Target, the FAD-binding PCMH-type domain of probable aldehyde oxidase 3 from Oryza sativa subsp. japonica: VVVTGDGWFHPKSVEEFHRLFDSNLFDERSVKIVASNTGSGVYKDQDLHDKYINISQIPELSAINRSSKGVEIGAVVSISQAIDILSDGGAVFRKIADHLSKVASPFVRNTATIGGNIIMAQRLSFSSDIATVLLAAGSTVTIQVAAKRMCITLEEFLKQPPCDSRTLLVSISIPDWGSDDGITFQTFRAAPR

Starting design, a 63-residue minibinder: SEGWIHIARRQKDDGTAWIANLVTDDGSLQLYISFDEDDDDDDDDDVIRRLIELFEQILDEAD

The two are predicted to dock like this:
Amino acid sequence: VVVTGDGWFHPKSVEEFHRLFDSNLFDERSVKIVASNTGSGVYKDQDLHDKYINISQIPELSAINRSSKGVEIGAVVSISQAIDILSDGGAVFRKIADHLSKVASPFVRNTATIGGNIIMAQRLSFSSDIATVLLAAGSTVTIQVAAKRMCITLEEFLKQPPCDSRTLLVSISIPDWGSDDGITFQTFRAAPR
Amino acid sequence: SEGWIHIARRQKDDGTAWIANLVTDDGSLQLYISFDEDDDDDDDDDVIRRLIELFEQILDEAD
């Protein structure tokens, strides 16, 4: 779908997203990428932006794929939905979901996306508790820059400088640790002393 | 503060990958350790015990 006249762009595919940057409609340094299911509310920001690109209508970014390798969660999936998906999985995924439920408030879980949290963690150099849990789970991310799609570890992604507006975080993949000997995941409660 | 320690071990073609995190309940302290081992003699339980001890030591010192 199509550019609106209200300073917001709503691409309906990754290809439409890329075409926006070829269009001369904005300065890419003054555009903000947002993911919102709640509609047209004004997003407060410390920086002034001329244009906004809402990626929440790109179906691929909302996709959830389960496979023998694990669970791939689209970047605009809410943290609450991600928790629900993981809770319906094996024991390791349920432990991840339990911890995610503890670190994010109900409001954040219902309004923030898993991809947005990871982008913020990159920008703030690892302050995100969500990103830390995903690191412990051995997660990878799929990103796309122009026509090139890459899959890298979450650790490598977080070490990179903050993404520019042309970089699209597509999904986060959490491997299935299974019950077998070569893959283990364990969670422990920790206290001082 | 109390928190969670997450430890993952994954077999790789050329060794073993370990990833461990500590996150306090209020988010005031967040740490991770990532390392690879190419030594297959190590007892997984001993590695895990050492990681837990390290993280709990760090929690003690943060108080």
């Amino acid at each position: 779908v199509v550019v609106t006249g209200d300073g917001w762009f709503h691409p309906k595919s990754v290809e439409e997203f890329h075409r926006l940057f070829d269009s001369n409609l904005f300065d890419e340094r003054s555009v903000k990428i947002v993911a919102s299911n709640t509609g047209s509310g004004v997003y407060k920001d410390q920086d002034l932006h001329d244009k906004y690109i809402n990626i929440s209508q790109i179906p691929e970014l909302s996709a959830i794929n389960r496979s023998s390798k694990g669970v791939e969660i689209g970047a605009v999936v809410s943290i609450s939905q991600a928790i629900d998906i993981l809770s319906d999985g094996g024991a390791v995924f349920r432990k991840i979901a339990d911890h995610l439920s503890k670190v994010a408030s109900p409001f954040v879980r219902n309004t923030a996306t898993i991809g947005g949290n990871i982008i913020m963690a990159q920008r703030l150099s690892f302050s995100s508790d969500i990103a830390t849990v995903l690191l412990a789970a051995g997660s990878t991310v799929t990103i796309q820059v122009a026509a090139k799609r890459m899959c890298i570890t979450l650790e490598e992604f977080l070490k990179q400088p903050p993404c520019d507006s042309r970089t699209l975080l597509v999904s986060i993949s959490i491997p299935d640790w299974g019950s077998d000997d070569g893959i283990t995941f364990q969670t422990f409660r920790a206290a001082p002393r | 503060s109390e928190g969670w320690i997450h430890i993952a071990r994954r077999q790789k073609d050329d060794g073993t990958a370990w990833i461990a995190n500590l996150v306090t309940d209020d988010g005031s302290l967040q740490l991770y350790i990532s390392f690879d081992e190419d030594d297959d003699d190590d007892d997984d339980d001993d590695v895990i015990r050492r990681l837990i001890e390290l993280f709990e030591q760090i929690l003690d010192e943060a108080d």

All structures and effects on binding described here were computed, and none was tested experimentally.

## Trial 1: R10Q

R10Q replaced an arginine in the binder's first strand that lay against target W177. The edit was predicted to impair binding severely and was dropped. The variant could not be placed reliably on the target. Glutamine may have lacked the reach and positive charge that suit arginine to a tryptophan ring.

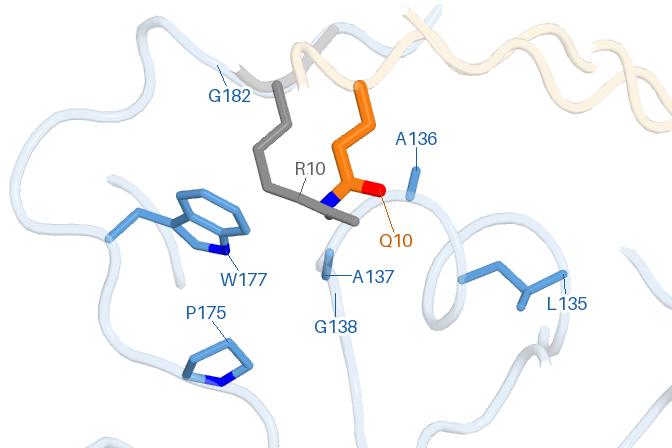
Binder edit R10Q, with the old side chain in gray, the new one in orange and target residues, including A136 and W177, in blue. The close-ups each come from a single predicted structure, whose polar contacts are dashed; only those that persist from model to model count as bonds in the text.

## Trial 2: A8G+Y32R

Binder A8, in the first strand, contacted target F185, while Y32, in the third, met target F126 and E155. Predicted affinity increased with A8G+Y32R, which became the working design. G8 only grazed target A136, T184 and F185, R32 settled against target L135, and binder R10 gained contact with target G138. Losing a methyl group and a rigid ring may have let the sheet seat better, though neither edit was tested alone.

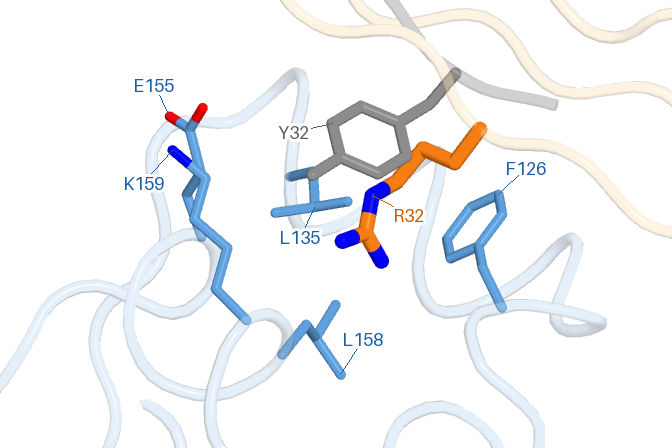
Binder edit Y32R with target F126, L135 and E155.

## Trial 3: H6Y+V23S

In the first strand, binder H6 touched target V103 and hydrogen-bonded to D129 and T187. Binder V23, in the second, brushed target S127 and D129. H6Y+V23S was computed to be highly unfavorable and was discarded. No dependable binding arrangement emerged. Tyrosine was perhaps too large for the histidine's polar site, but the serine may also have contributed.

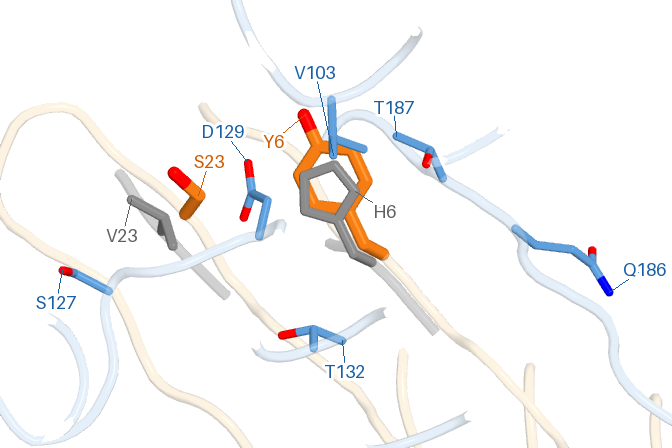
Binder edits H6Y+V23S, overlaid on the earlier design's pose, with target V103, S127, D129 and T187.

## Trial 4: D60F+D63M

Binder D60, in the helix, hydrogen-bonded to the backbone of target R193, and the terminal D63 skimmed target P192. D60F+D63M left predicted affinity about the same and was not kept. Both new side chains rested on P192, F60 also met R193, and binder E56 gained contacts with target A190 and A191. These gains may have merely offset the lost hydrogen bond.

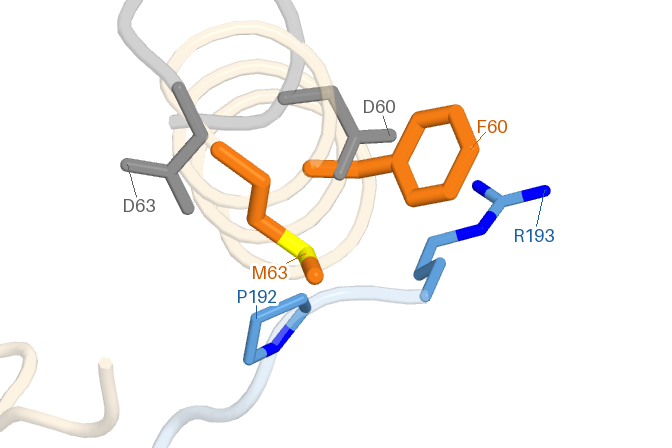
Binder edits D60F+D63M with target P192 and R193.

## Trial 5: E2D+R32G

E2D+R32G shortened a binder loop residue that formed a salt bridge with target R189 and touched A191, and removed the side chain lying against target L135. The pair was predicted to diminish binding, so the working design stood. D2 kept the glutamate's contacts, but G32 made no lasting contact. Binder R10 also lost its packing against target A136 and A137, and binder N21 its hydrogen bond to target D129. That pattern suggested R32G as the costlier edit, without isolating it.

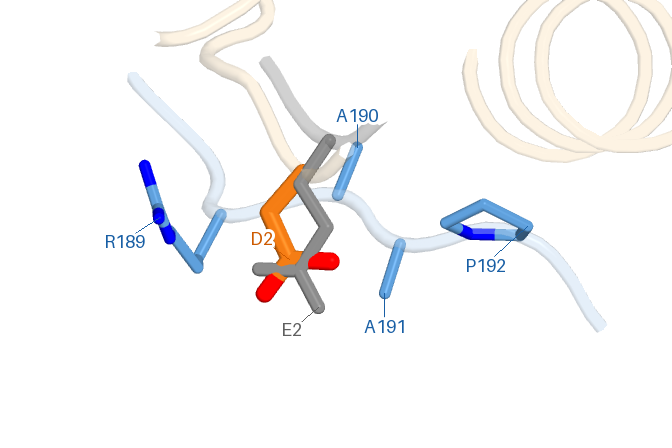
Binder edit E2D with target R189 and A191.

## Trial 6: G3A+I19L

Binder G3, in the first strand, made backbone hydrogen bonds with target R189 and A190. In the second strand, I19 covered target T132, L135 and A136. G3A+I19L was predicted to destabilize the complex greatly and was rejected. A3 kept the backbone bonds, but L19 retained only L135, and binder W4, H6 and R10 each lost interactions. Either the added methyl group or leucine's different branching could have shifted the sheet.

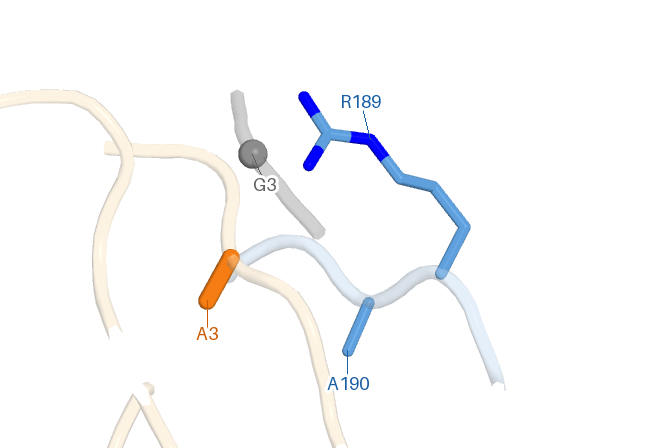
Binder edit G3A with target R189 and A190.

## Trial 7: I5T+I19Y

Binder I5 paired its backbone with target F188 and leaned on A190, while binder I19 faced the target helix at T132, L135 and A136. Predicted affinity decreased sharply with I5T+I19Y, and both isoleucines stayed. The variant's position on the target was uncertain. Threonine may have weakened a nonpolar contact, tyrosine may have crowded the helix, or both.

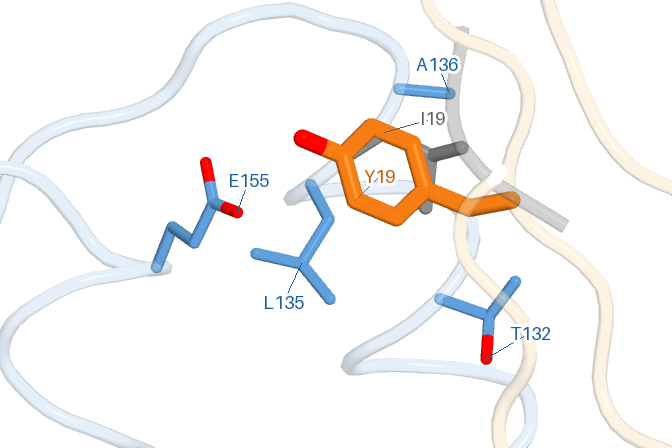
Binder edit I19Y with target T132, L135 and A136.

## Trial 8: E2R

E2R reversed the charge of the binder loop residue that paired with target R189 and touched A191. The edit was computed to be roughly neutral and was not adopted. R2 lost the salt bridge but lay against both target residues. The bridge therefore seemed to add little, as is common for charge pairs exposed to water.

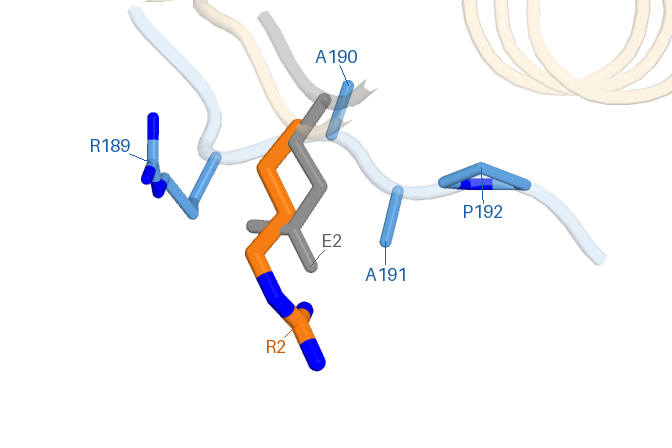
Binder edit E2R with target R189 and A191.

## Trial 9: G8S+D63M

Binder G8 sat just within reach of target A136, T184 and F185, and binder D63 lightly touched target P192. G8S+D63M was predicted to impair binding drastically and was set aside. No reliable model of the complex resulted. Because D63M had been tolerated alongside D60F, serine was the likelier cause, perhaps because its polar side chain did not fit between the binder's strand and the target.

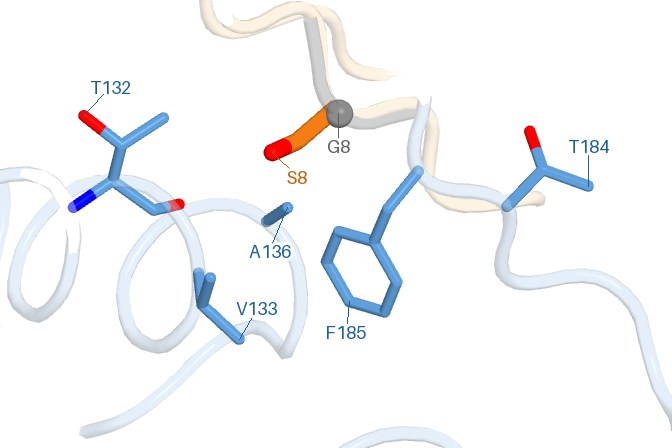
Binder edit G8S, overlaid on the earlier design's pose, with target A136, T184 and F185.

## Trial 10: S1D+E56D

The binder's terminal S1 had glancing contact with target A191 and P192, as did its helix residue E56 with target R189, A190 and A191. S1D+E56D was computed to be unfavorable and went no further. Both aspartates remained at the fringe, while binder N21 lost its hydrogen bond to target D129 and binder L59 its contact with target A191. The edited residues' own contacts did not explain the decline.

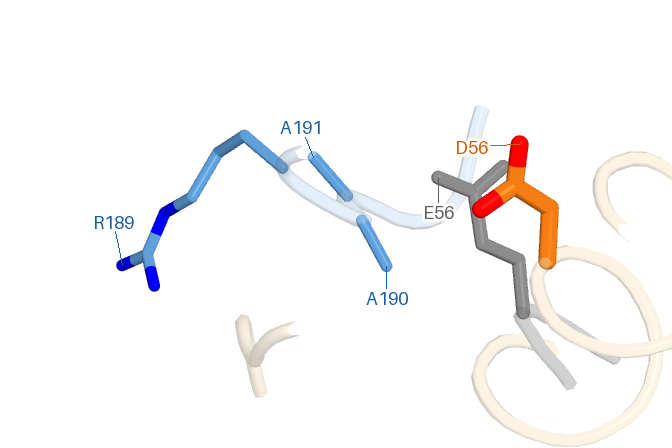
Binder edit E56D with target R189, A190 and A191.

## Trial 11: Q30S+S34M

In the binder's third strand, Q30 rested against target F126 and S34 scarcely reached target E155. Q30S+S34M was predicted to boost binding, and both edits entered the working design. S30 kept F126 and hydrogen-bonded to the backbone of target S127, which also gained a bond from the backbone of binder L31. M34 lay against target L135 and E155. The short serine plausibly let the strand approach the target loop while methionine filled space farther along, but their contributions were not separated.

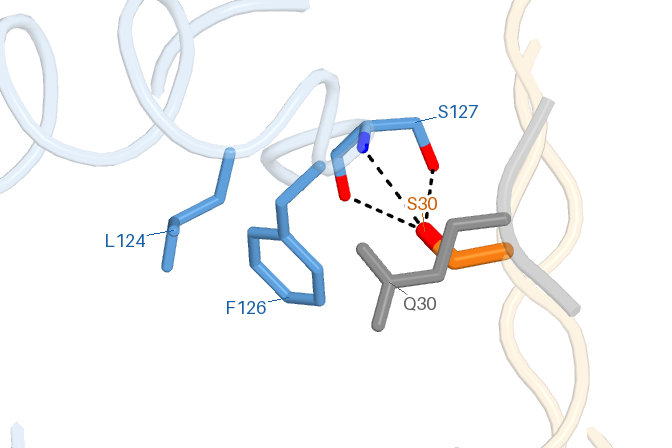
Binder edit Q30S with target F126 and S127.

## Trial 12: R9K

R9K exchanged one basic residue for another where the binder's first strand paired its backbone with target T184. Predicted affinity decreased steeply, and arginine was retained. K9 preserved the pairing, yet binder N21 lost contacts with target D129 and T132, and binder R32 with target L135. The local contacts offered no explanation for these losses elsewhere.

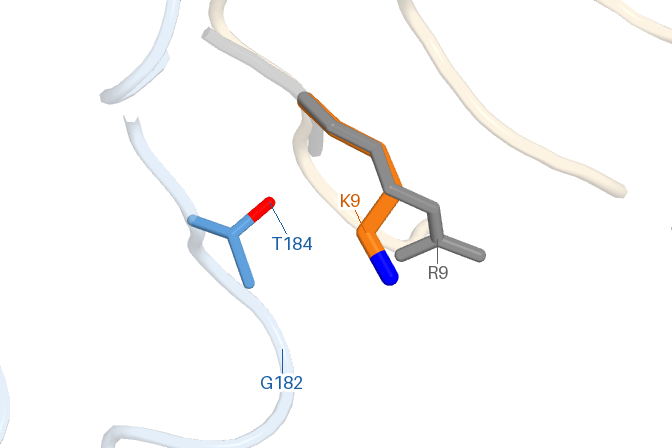
Binder edit R9K with target G182 and T184.

## Trial 13: G3I

G3I added a branched side chain where the binder's backbone hydrogen-bonded to target R189 and A190. The edit was computed to be strongly unfavorable and was dropped. I3 kept the bond to A190 and pressed against that residue, but lost the bond to R189. Despite new hydrogen bonds from binder E56, binder D25 lost its salt bridge with target R189 and binder I5 its contact with target A190. The bulk probably displaced this end of the strand, consistent with the earlier variant containing G3A.

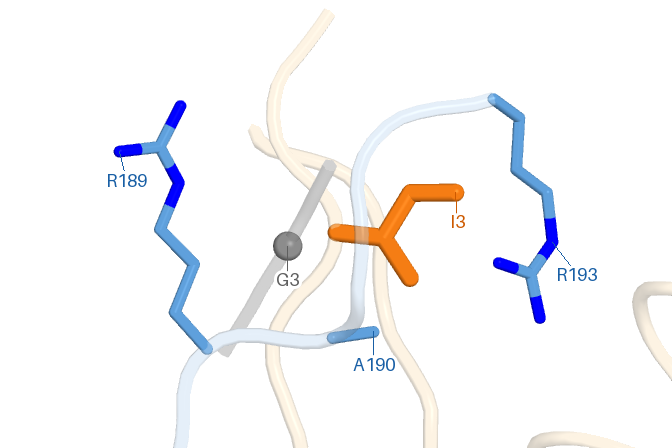
Binder edit G3I with target R189, A190 and R193.

## Trial 14: I19V

I19V trimmed the binder side chain that covered target T132, L135 and A136. It was predicted to stabilize the complex and joined the working design. V19 kept the same partners, and binder N21 gained contact with target S127. Valine retains isoleucine's branching next to the backbone, which suits a strand, and its smaller size may have let the sheet sit closer. Leucine and tyrosine lack that branching, though both had been tried only alongside other edits.

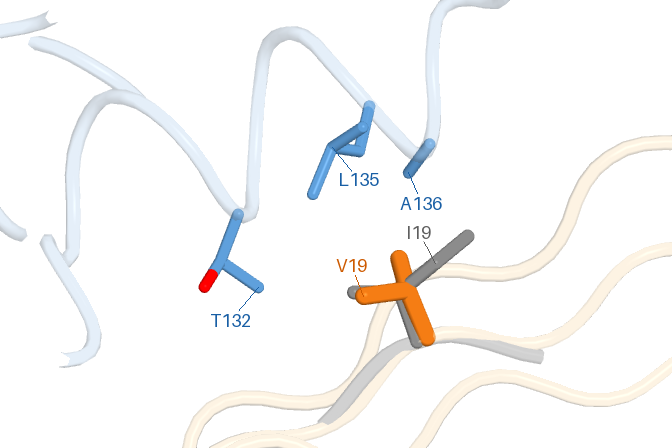
Binder edit I19V with target T132, L135 and A136.

## Trial 15: A17R+L31E

Binder A17, in the second strand, had no persistent target contact, while the backbone of L31, in the third, hydrogen-bonded to target S127. A17R+L31E was predicted to diminish binding greatly and was not carried forward. R17 formed a salt bridge with target E155, but E31 only grazed S127, and binder N21 and S30 also lost interactions with it. Replacing leucine with a charged residue may have unsettled the strand, although harm from R17 could not be excluded.

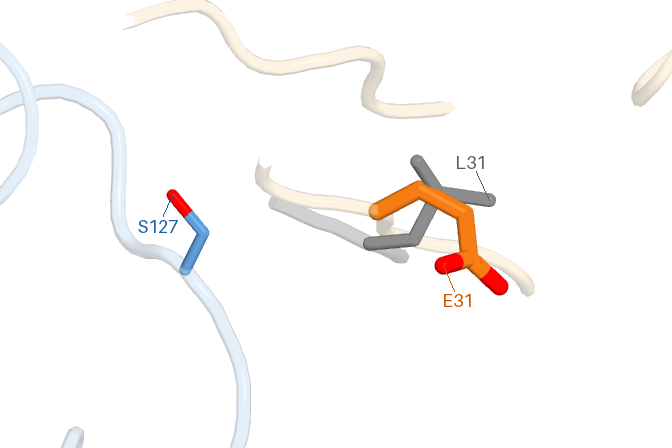
Binder edit L31E with target S127.

## Trial 16: D60E

D60E lengthened the binder helix residue that contacted target P192 and R193 and hydrogen-bonded to the latter's backbone. Predicted affinity was essentially unchanged, so aspartate stayed. E60 kept only its packing against R193, while binder E56 gained a hydrogen bond to the backbone of target A191. As with D60F+D63M, this region seemed able to trade one contact for another.

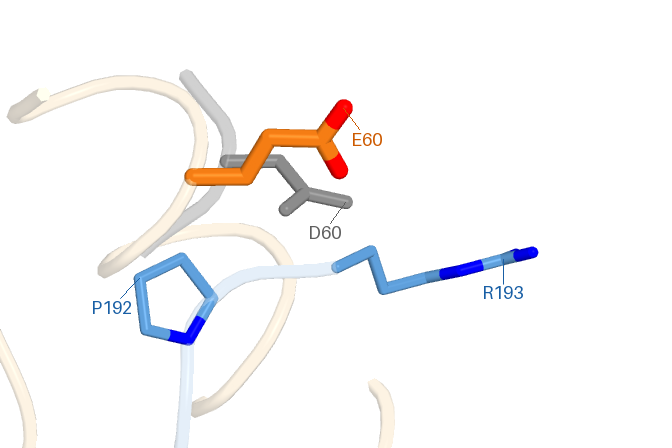
Binder edit D60E with target P192 and R193.

## What the predictions favored

The best design carried A8G+I19V+Q30S+Y32R+S34M, and its predicted affinity was far higher than that of the starting design.

Its sequence: SEGWIHIGRRQKDDGTAWVANLVTDDGSLSLRIMFDEDDDDDDDDDVIRRLIELFEQILDEAD

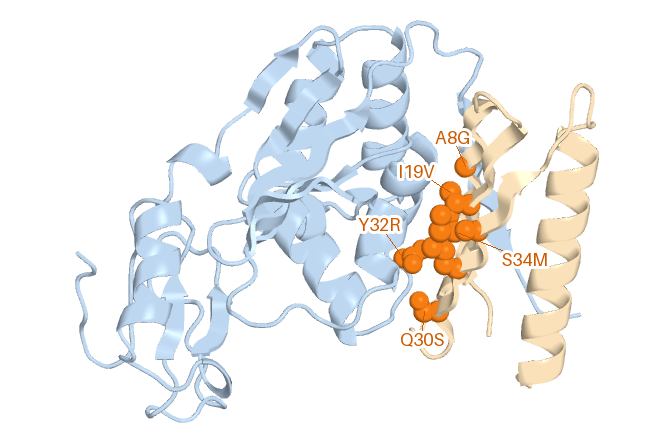
The whole final complex, with the target in pale blue, the binder in pale orange and side chains that differ from the start as orange spheres.

The predictions favored a binder strand whose G3, I5, I7, R9 and Q11 paired backbones with the target between G182 and A190. Along it, they favored glycine at positions 3 and 8, arginine at 9 and 10, and a histidine at 6 that hydrogen-bonded to target D129 and T187. The binder's hydrophobic W4, I7, I48 and I52 gathered around target F188, and its L59 covered target A190 to P192, though none of these was varied.

Across the rest of the binder's sheet, the preferred combination was a small branched V19 against the target helix, long R32 and M34 side chains reaching target L135, and a small polar S30 beside target S127, with binder N21 and L31 adding hydrogen bonds.

The predictions argued against bulk at binder position 3, lysine at 9 and glutamine at 10. With less certainty, because the edits came in pairs, they also disfavored larger residues at 6, 8 and 19, a polar residue at 5, a charge at 31 and glycine at 32. Binder positions 2, 60 and 63 could tolerate change, but offered no predicted gain.